Antibody Fv variants against a bacterial protein-tyrosine-phosphatase

Target, a bacterial protein-tyrosine-phosphatase: MKILFVCLGNICRSPAAEGVARVVVKELAEEITFDSAGLGNWHIGKPPHKPMRQVAAEKGYPIDDLSARQVKSTDFQEFDWIVAMDSSNLEELKRLKDLYGGKAQLSMLLDPKNHGQKDVPDPYYGDMDLFYESFGLIERAVPDFLRKL

Starting Fv, with heavy chain (HC) and light chain (LC) each numbered sequentially: VH: EVQLQESGPSLVKPSQTLSLTCSVTGDIDEEWNWSWIRKFPGNKLEYMGYINHKDRTYYHPSLKSRISITRDTSKNQYYLQLNSVTTEDTATYYCASDYFPVWGAGTTVTVSS VL: DIVLTQSPATLSVTPGDSVSLSCRASQSIFIFLHWYQQKSHESPRLLIKYASILESGIPSRFSGSGSGTDFTLSINSVETEDFGMYFCQQSYSSPYTFGGGTKLEIK

Predicted structure:
């Protein structure tokens, strides 16, 4: 099983989700692999944003070795799930799936019933409190998503 | 706050190499990409390329055979070389910080015999 | 390459008018569209990022909207300092490209 986490730039939310998923999966009997990508080109090759690296390391999910990439057409063939961080991401992913086809199922990371909201806030222009808030949502939601598979 | 300043010749002869320096001062993020952009007569802007913190470069395909972007991190300087220039390379050359919130003042280069 | 087409090429207005400048992309660029102002003898100044986010220090009379292929820069009540060139730029795909510009001039 292969899962791709997607946000706008692949420097904050989606690398955090990948980091959490890689740690959590070690406690599962299943063989699941993870990757993350961004919808845009702007950040390609960059590591995760410094505040997000700080929060992730502090909470035990190091992501410093990750590098941003853009979503590509072959992702829709290769991955079983492509998981959006927010509703805007999901809408663009639906457009891309209509364009490219493929087997990948599209989902939101958050479930409003279980997590109280449907979108992970984009912390990029926010303060550290927003980075902690976004990471906290991801940290809770990734295990919940994996258990439903 | 970051400031950028371009320097180099204002006149270059055809077939020669254009060499420009971008000097950067202020709060620099070492993980930023540094870009070169030029503006032709008639207000056409062209993105030329960047260098990142691992010395990886991206070049506009139309320039790839003649362009070189390099850096000296000990001096906070970024360099543009454009080989085999023609009169069509006459432009104002800018360096810009990552994501282009800050641009240098620009330096006008005329390619003429 | 993604072509950005700006219209009109020139817009003549009186201070106090409200205006809209158009940028159209040759293919969808989602929200990866940015707006710059360039006055005579100055370097470009970032105004709007990601179609609609106002850059810090830019007056609130500037706003941006759009997604996909159609984008708009709006200036509510143009001031004398706003006259100059306006460029859009996309960061969805390499090479990054700029629009041809709109000149905002006094009537």
């Amino acid at each position: 099983m292969k899962i791709l986490f997607v946000c706008l730039g692949n420097i904050c939310r989606s690398p955090a989700a990948e980091g959490v998923a890689r740690v959590v999966v070690k406690e599962l009997a299943e063989e699941i692999t993870f990757d993350s990508a961004g919808l845009g080109n702007w950040h390609i090759g960059k590591p995760p944003h410094k505040p997000m690296r700080q929060v992730a390391a502090e909470k035990g999910y190091p992501i410093d070795d990750l590098s941003a990439r853009q979503v590509k057409s072959t992702d829709f063939q290769e991955f079983d799930w492509i998981v959006a961080m927010d509703s805007s991401n999901l809408e663009e992913l639906k457009r891309l799936k209509d364009l490219y086809g493929g087997k990948a199922q599209l989902s939101m990371l958050l479930d409003p019933k279980n997590h109280g909201q449907k979108d992970v806030p984009d912390p990029y222009y926010g303060d550290m409190d927003l980075f902690y808030e976004s990471f906290g949502l991801i940290e809770r939601a990734v295990p919940d998503f994996l258990r439903k598979l | 706050e970051v400031q950028l300043q371009e320097s180099g010749p204002s006149l270059v002869k055809p077939s020669q190499t254009l060499s420009l320096t971008c000097s950067v001062t202020g709060d620099i993020d070492e993980e930023w990409n540094w870009s070169w952009i030029r503006k032709f007569p008639g207000n056409k802007l062209e993105y030329m390329g960047y260098i990142n913190h691992k010395d990886r470069t991206y070049y506009h395909p139309s320039l790839k055979s003649r362009i070189s972007i390099t850096r000296d991190t000990s001096k906070n300087q970024y360099y543009l070389q454009l080989n085999s220039v023609t009169t069509e390379d006459t432009a104002t050359y800018y360096c810009a910080s990552d994501y282009f919130p800050v641009w240098g003042a620009g330096t006008t280069v005329t390619v003429s015999s | 390459d993604i072509v950005l087409t700006q219209s009109p090429a020139t817009l003549s207005v009186t201070p106090g008018d409200s205006v809209s400048l158009s940028c159209r992309a040759s293919q969808s660029i989602f929200i990866f569209l940015h707006w710059y102002q360039q006055k005579s003898h100055e370097s470009p100044r970032l105004l709007i990022k990601y179609a609609s986010i106002l850059e810090s220090g830019i007056p609130s009379r500037f706003s941006g909207s759009g997604s996909g292929t159609d984008f708009t820069l709006s200036i509510n009540s143009v001031e004398t300092e706003d006259f100059g060139m306006y460029f859009c730029q996309q960061s969805y795909s390499s090479p990054y490209t700029f629009g041809g510009g709109t000149k905002l001039e006094i009537k």

All structures and outcomes below are computer predictions of binding, not measurements.

(1) HC Y99E + LC S93E + LC Y96F scores above the starting design, which serves as the first parent. In CDR-H3, HC Y99 packs against target W42, H43 and K46 and hydrogen-bonds to H43. The glutamate still lies against W42 and H43 but trades the K46 contact for target Y124, with which it packs and forms a hydrogen bond. In CDR-L3, LC F96 keeps the ring contacts with target N41 and W42 while giving up the tyrosine's hydrogen bond to N41. LC E93, like the serine before it, only grazes N41. Nearby, LC S91 gains a hydrogen bond to W42. A carboxylate that reaches Y124 and a better-held W42 are plausible sources of the gain, although the mutations are not separated. All three are carried forward.

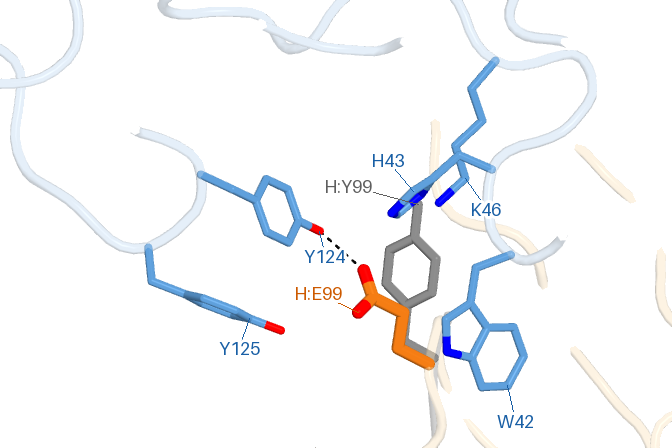
HC Y99E beside target W42, H43, K46, Y124 and Y125, with the old side chain in gray, the new one in orange and target residues in blue. Only one of the repeated predictions is pictured each time, with dashes for its possible hydrogen bonds; the text follows the consensus of the predictions, so the two can differ.

(2) HC I28T + HC E99Y + LC F96Y is disfavored by the calculation. HC position 28, in CDR-H1, has no stable contact with the target as either residue. The restored HC Y99 hydrogen-bonds to target H43 and K46 but leaves Y124. The restored LC Y96 regains its hydrogen bond to target N41, and LC Y92 adds a backbone bond to the same residue. Against this, target W42 loses its hydrogen bonds with LC H34 and LC S91 and its packing with LC Q89. The result suggests that the fit around W42 and Y124 is worth more than extra bonds to N41, without showing which tyrosine is responsible. The parent is retained.

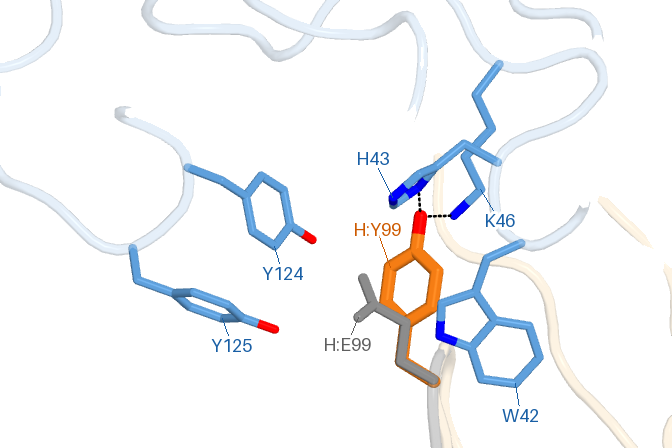
HC E99Y with target W42, H43, K46, Y124 and Y125.

(3) HC F100V scores far below the parent. The CDR-H3 phenylalanine packs against target W42, whereas valine leaves W42 and only brushes target Y125. The pose also shifts: HC N33 and HC Y50 pick up contacts with W42, while HC E99 loses its packing on target H43 and all contact with Y124. Because this is a single mutation, the large loss can be assigned to position 100. A short, beta-branched side chain probably cannot cover the indole, and the neighboring contacts suffer as the interface rearranges. HC F100 stays.

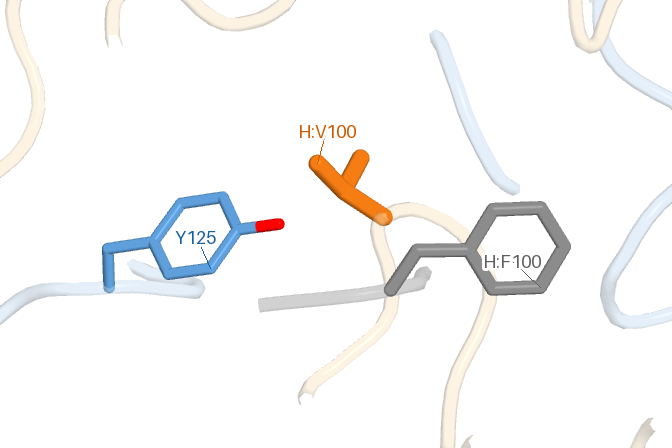
HC F100V near target Y125, with the parent binder overlaid on the candidate's pose.

(4) LC S94N is favored by the calculation. This CDR-L3 position hydrogen-bonds to target N41 both before and after the mutation, so the contacts do not explain the gain. Asparagine is longer than serine and carries an amide that can both donate and accept, which may allow better geometry with the amide of N41. The candidate becomes the parent.

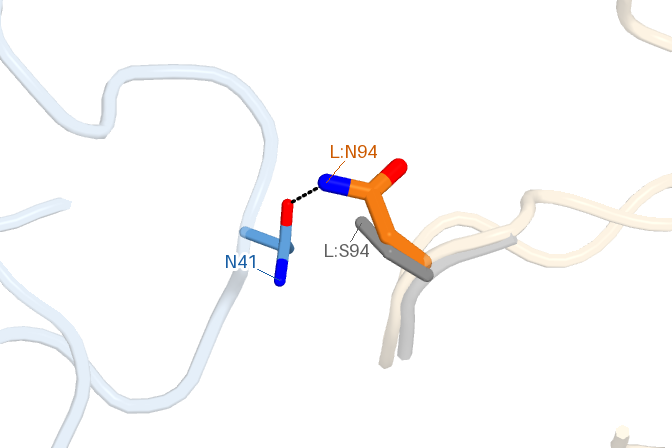
LC S94N next to target N41.

(5) LC Y92Q scores about level with the parent. The residue, also in CDR-L3, hydrogen-bonds to target Q70 through its backbone, and glutamine preserves that bond. The adjacent LC S91 loses its backbone-to-backbone bond with target N41 at no evident net cost. A contact made by the main chain need not depend on the side chain, which may be why the aromatic ring is dispensable here. The mutation is not kept.

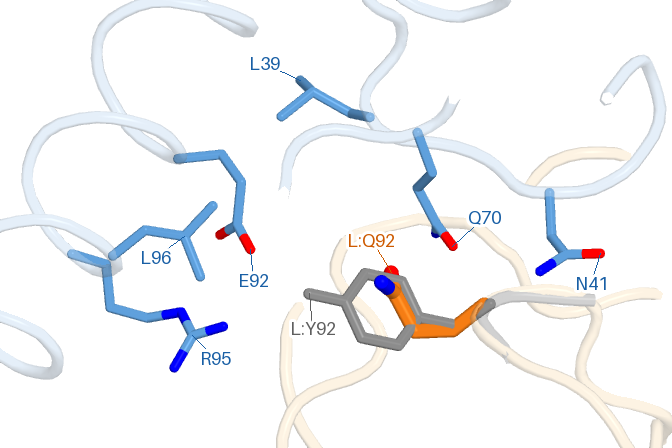
LC Y92Q among target L39, N41, Q70, E92, R95 and L96.

(6) HC H53Y + HC R56K + HC P101A scores above the parent. In CDR-H2, HC H53 makes only glancing contact with target G45 and P47, whereas tyrosine packs against P47. Aromatic rings often stack well on proline, so the new contact is chemically reasonable. HC position 56 in CDR-H2 and position 101 in CDR-H3 have no persistent target contact before or after. HC E99 nevertheless gains a hydrogen bond to target H43, perhaps because removing the nearby proline lets CDR-H3 settle differently. Either change could contribute, and none of the mutations is tested alone. The three pass together into the new parent.

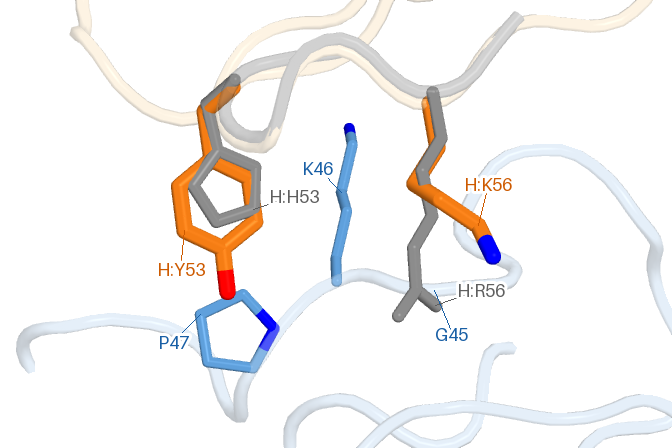
HC H53Y and HC R56K, shown with target G45, K46 and P47.

(7) HC N33D + LC F32Y + LC Y92K is strongly disfavored by the calculation. No reliable pose is obtained, so only the old contacts can be examined. In the parent, HC N33 in CDR-H1 hydrogen-bonds to the backbone of target W42, LC F32 in CDR-L1 packs against target L8, L39 and G40, and the LC Y92 backbone bonds to target Q70. Aspartate lacks the amide donor of asparagine, tyrosine brings a hydroxyl to a largely nonpolar patch, and lysine adds a charge. Any of these could disturb the fit, and the parent is left unchanged.

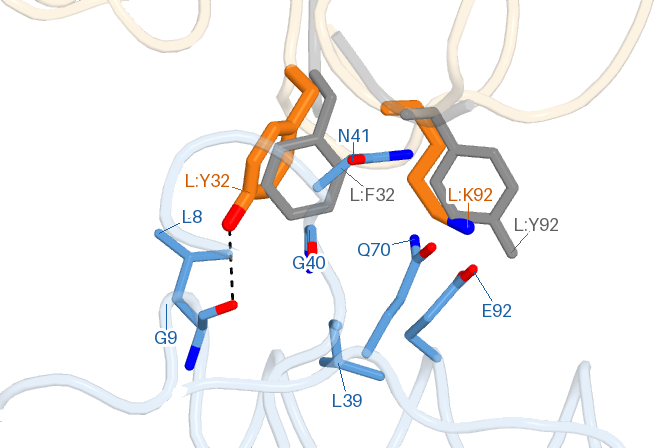
LC F32Y and LC Y92K with target L8, G9, L39, G40, N41, Q70 and E92.

(8) HC E30D + HC D98E + HC F100L is neither favored nor disfavored. In CDR-H1, HC D30 forms a salt bridge with target K50, which the glutamate scarcely reached. In CDR-H3, HC E98 keeps the salt bridge to target K46 and adds a hydrogen bond to H43, while HC L100 continues to pack on target W42. HC E31 gains contacts with target K46 and K50, and HC E99 bonds to target Y125, but LC N94 loses its bond to target N41. Leucine thus appears to reach the indole where valine does not, although the other mutations could mask a cost. The added polar contacts bring no net advantage, and the parent stands.

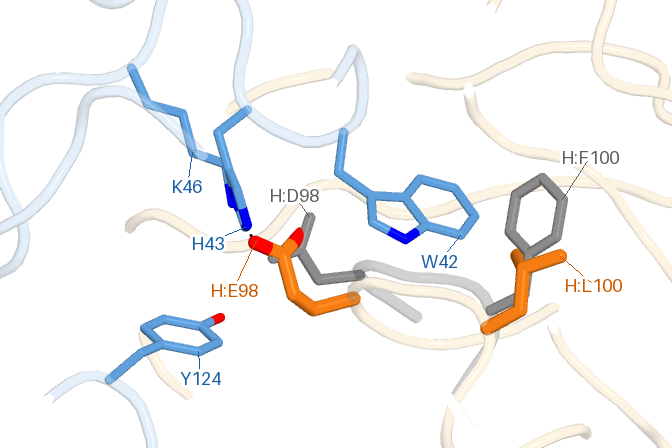
HC D98E and HC F100L with target W42, H43, K46 and Y124.

(9) HC D98E + LC S28D + LC N94S scores below the parent. HC E98 maintains the salt bridge with target K46, and LC S94 still hydrogen-bonds to target N41. In CDR-L1, LC S28 packs against and hydrogen-bonds to target R95. Aspartate converts that bond into a salt bridge but also sits close to the like-charged target E92. Elsewhere, HC E31 exchanges packing on target P47 for a backbone hydrogen bond to K46, and HC E99 gains a bond to target Y125. Repulsion from E92 may offset the new ion pair, and the return to serine undoes the mutation favored in candidate 4. None of the three is adopted.

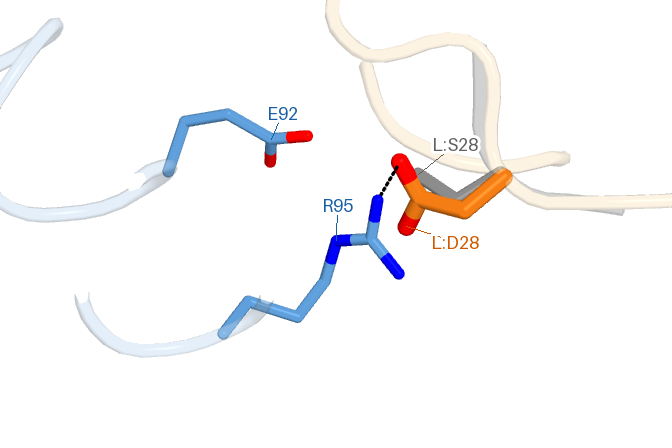
LC S28D beside target E92 and R95.

(10) LC S91Y is disfavored relative to the parent. The CDR-L3 serine packs against and hydrogen-bonds to target W42, and its backbone pairs with that of target N41. Tyrosine makes only marginal contact with either residue. The loss spreads to LC H34, which no longer packs on or bonds to W42, and to HC E99, which loses its bond to target H43. This single mutation suggests that the space beside W42 is too tight for a ring, so that added bulk displaces the tryptophan from its partners. LC S91 is retained.

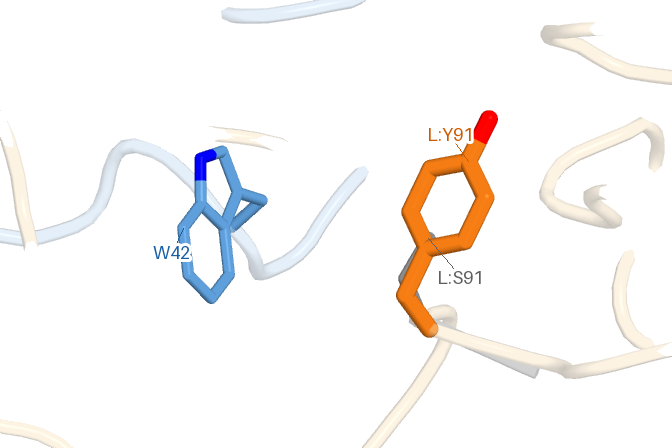
LC S91Y next to target W42.

(11) HC D29E + LC F30Y + LC S91T also scores below the parent. In CDR-H1, the longer HC E29 loses the salt bridge that aspartate makes with target K50. In CDR-L1, LC Y30 preserves the packing on target L8, L39 and E92 and replaces packing on target S88 with hydrogen bonding to it. LC T91, though only a methyl group larger than serine, barely contacts target N41 and W42. As with tyrosine, the bonds from LC H34 to W42 and from HC E99 to target H43 disappear, and here LC Q89 also leaves W42. The recurring pattern points to position 91, but the other mutations may share in the decline. The parent remains in place.

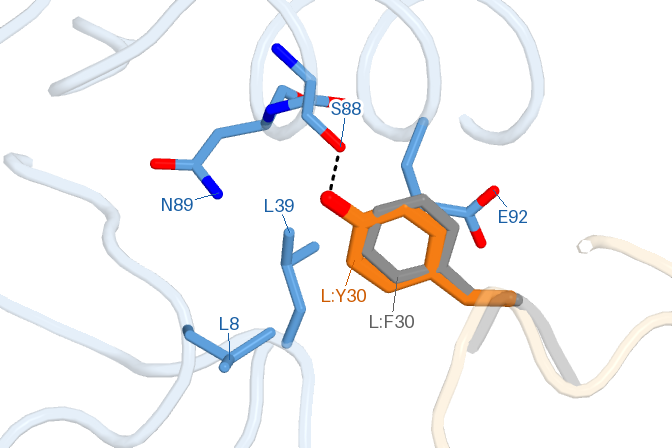
LC F30Y with target L8, L39, S88, N89 and E92.

(12) HC E31D + HC Y53H + LC N94S scores about the same as the parent. HC D31, in CDR-H1, keeps both the packing on target P47 and the salt bridge with target R53. HC H53 returns to light contact with target G45, K46 and P47, and LC S94 keeps the hydrogen bond to target N41. HC D29 loses its salt bridge with target K50. It is notable that two earlier mutations can be reversed with no clear penalty. Either the aspartate compensates or the advantages of HC Y53 and LC N94 depend on context, and the contacts do not decide between these readings. The candidate is not carried forward.

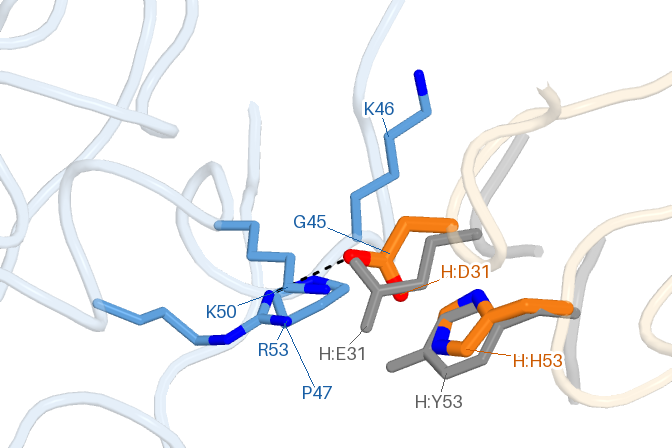
HC E31D and HC Y53H with target G45, K46, P47, K50 and R53.

(13) HC D29M + LC I31F + LC F96D falls far below the parent. The model cannot place this candidate with confidence. Methionine removes the charge that pairs HC D29 with target K50, and phenylalanine enlarges the CDR-L1 side chain resting on target L8. Aspartate replaces the LC F96 ring, which packs on target N41 and W42, with a carboxylate. Putting a charge against the indole is a likely liability, particularly as candidate 12 loses the same K50 salt bridge without a net drop, but the cause is not isolated. All three mutations are discarded.

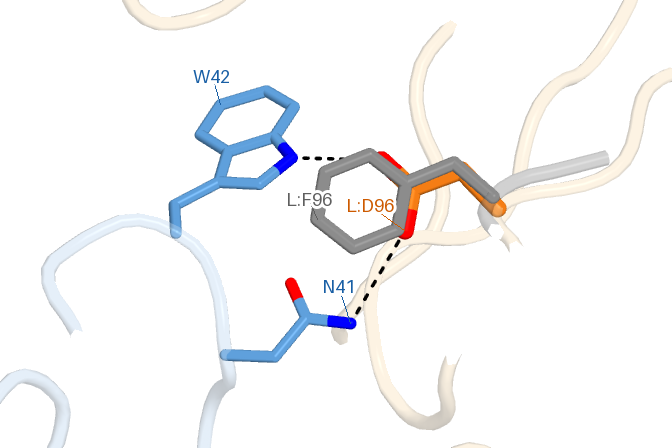
LC F96D beside target N41 and W42.

(14) HC Y53W + LC Y50W + LC S91R is heavily disfavored by the calculation. HC W53 packs on target P47 as the tyrosine does. In CDR-L2, LC W50 retains contact with target W42 and Y125 but loses target L8. LC R91 forfeits the serine's bonds and only skims target N41 and W42. Once again the bonds from LC H34 to W42 and from HC E99 to target H43 are lost, and HC F100 also comes off W42. New packing of LC F32 on W42 and a hydrogen bond from framework LC K49 to Y125 do not make up the difference. Crowding around W42 by the larger LC side chains is a reasonable inference. The parent is kept.

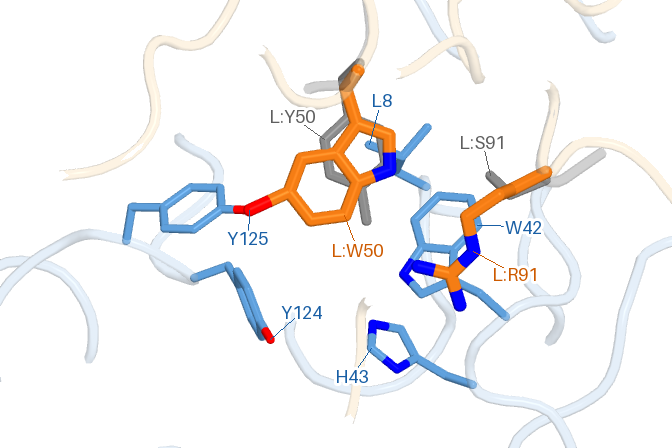
LC Y50W and LC S91R with target L8, W42, H43, Y124 and Y125.

(15) HC Y53H + HC F100M + LC F30I scores far below the parent. HC H53 again exchanges packing on target P47 for slight contact, while HC M100 still packs on target W42. LC I30 keeps target L39 and E92 but no longer reaches L8 or S88, which the phenylalanine covers. Since histidine is tolerated in candidate 12, suspicion falls mainly on the two lost aromatic rings. Isoleucine may leave the L8 patch underfilled, and flexible methionine may support W42 less well despite remaining in contact. The mutations are not adopted.

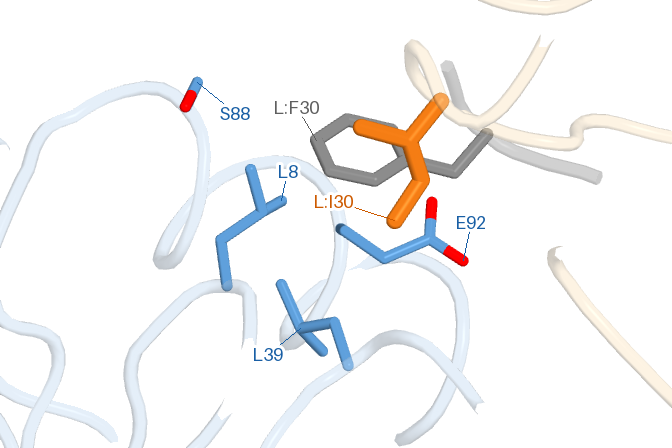
LC F30I with target L8, L39, S88 and E92.

The best design overall is candidate 6, which carries HC H53Y + HC R56K + HC Y99E + HC P101A + LC S93E + LC S94N + LC Y96F. It scores far above the starting design, and its interface is predicted with confidence.

Final sequence: VH: EVQLQESGPSLVKPSQTLSLTCSVTGDIDEEWNWSWIRKFPGNKLEYMGYINYKDKTYYHPSLKSRISITRDTSKNQYYLQLNSVTTEDTATYYCASDEFAVWGAGTTVTVSS VL: DIVLTQSPATLSVTPGDSVSLSCRASQSIFIFLHWYQQKSHESPRLLIKYASILESGIPSRFSGSGSGTDFTLSINSVETEDFGMYFCQQSYENPFTFGGGTKLEIK

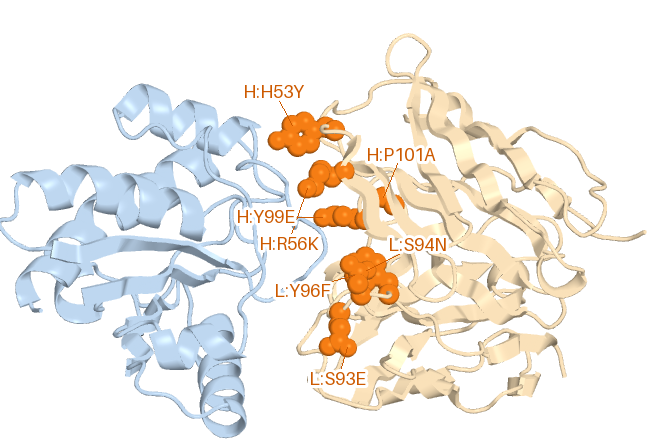
The whole final complex, with the target in pale blue, the binder in pale orange and side chains that differ from the start as orange spheres.

The predictions favor a binder that closely encloses target W42 and holds the neighboring N41 and H43. HC F100, LC Y50 and LC F96 supply aromatic packing on the tryptophan, supported by LC Q89, with hydrogen bonds from LC H34, LC S91 and HC N33. The clearest preferences are for a small serine at LC 91 and a hydrophobic side chain at HC 100 long enough to reach W42, preferably phenylalanine, although leucine is tolerated in one combination. Glutamate at HC 99, bonding to target H43 and Y124, is favored together with LC F96. Asparagine at LC 94, facing target N41, is favored in isolation but may depend on context.

Around this center, the favored design covers the target's L8 and L39 patch with nonpolar LC F30, I31 and F32 and lays HC Y53 on target P47. Acidic side chains at HC 29, 31 and 98 meet target K50, R53 and K46, respectively, though the K50 pair appears less critical and extra salt bridges bring no clear gain. LC 92 acts through its backbone and accepts glutamine. The calculations argue against enlarging LC 91 or shortening HC 100 to valine. More tentatively, because the evidence comes from combined mutations, they also disfavor a charge at LC 96, removal of the ring at LC 30 and an acid at LC 28 near target E92.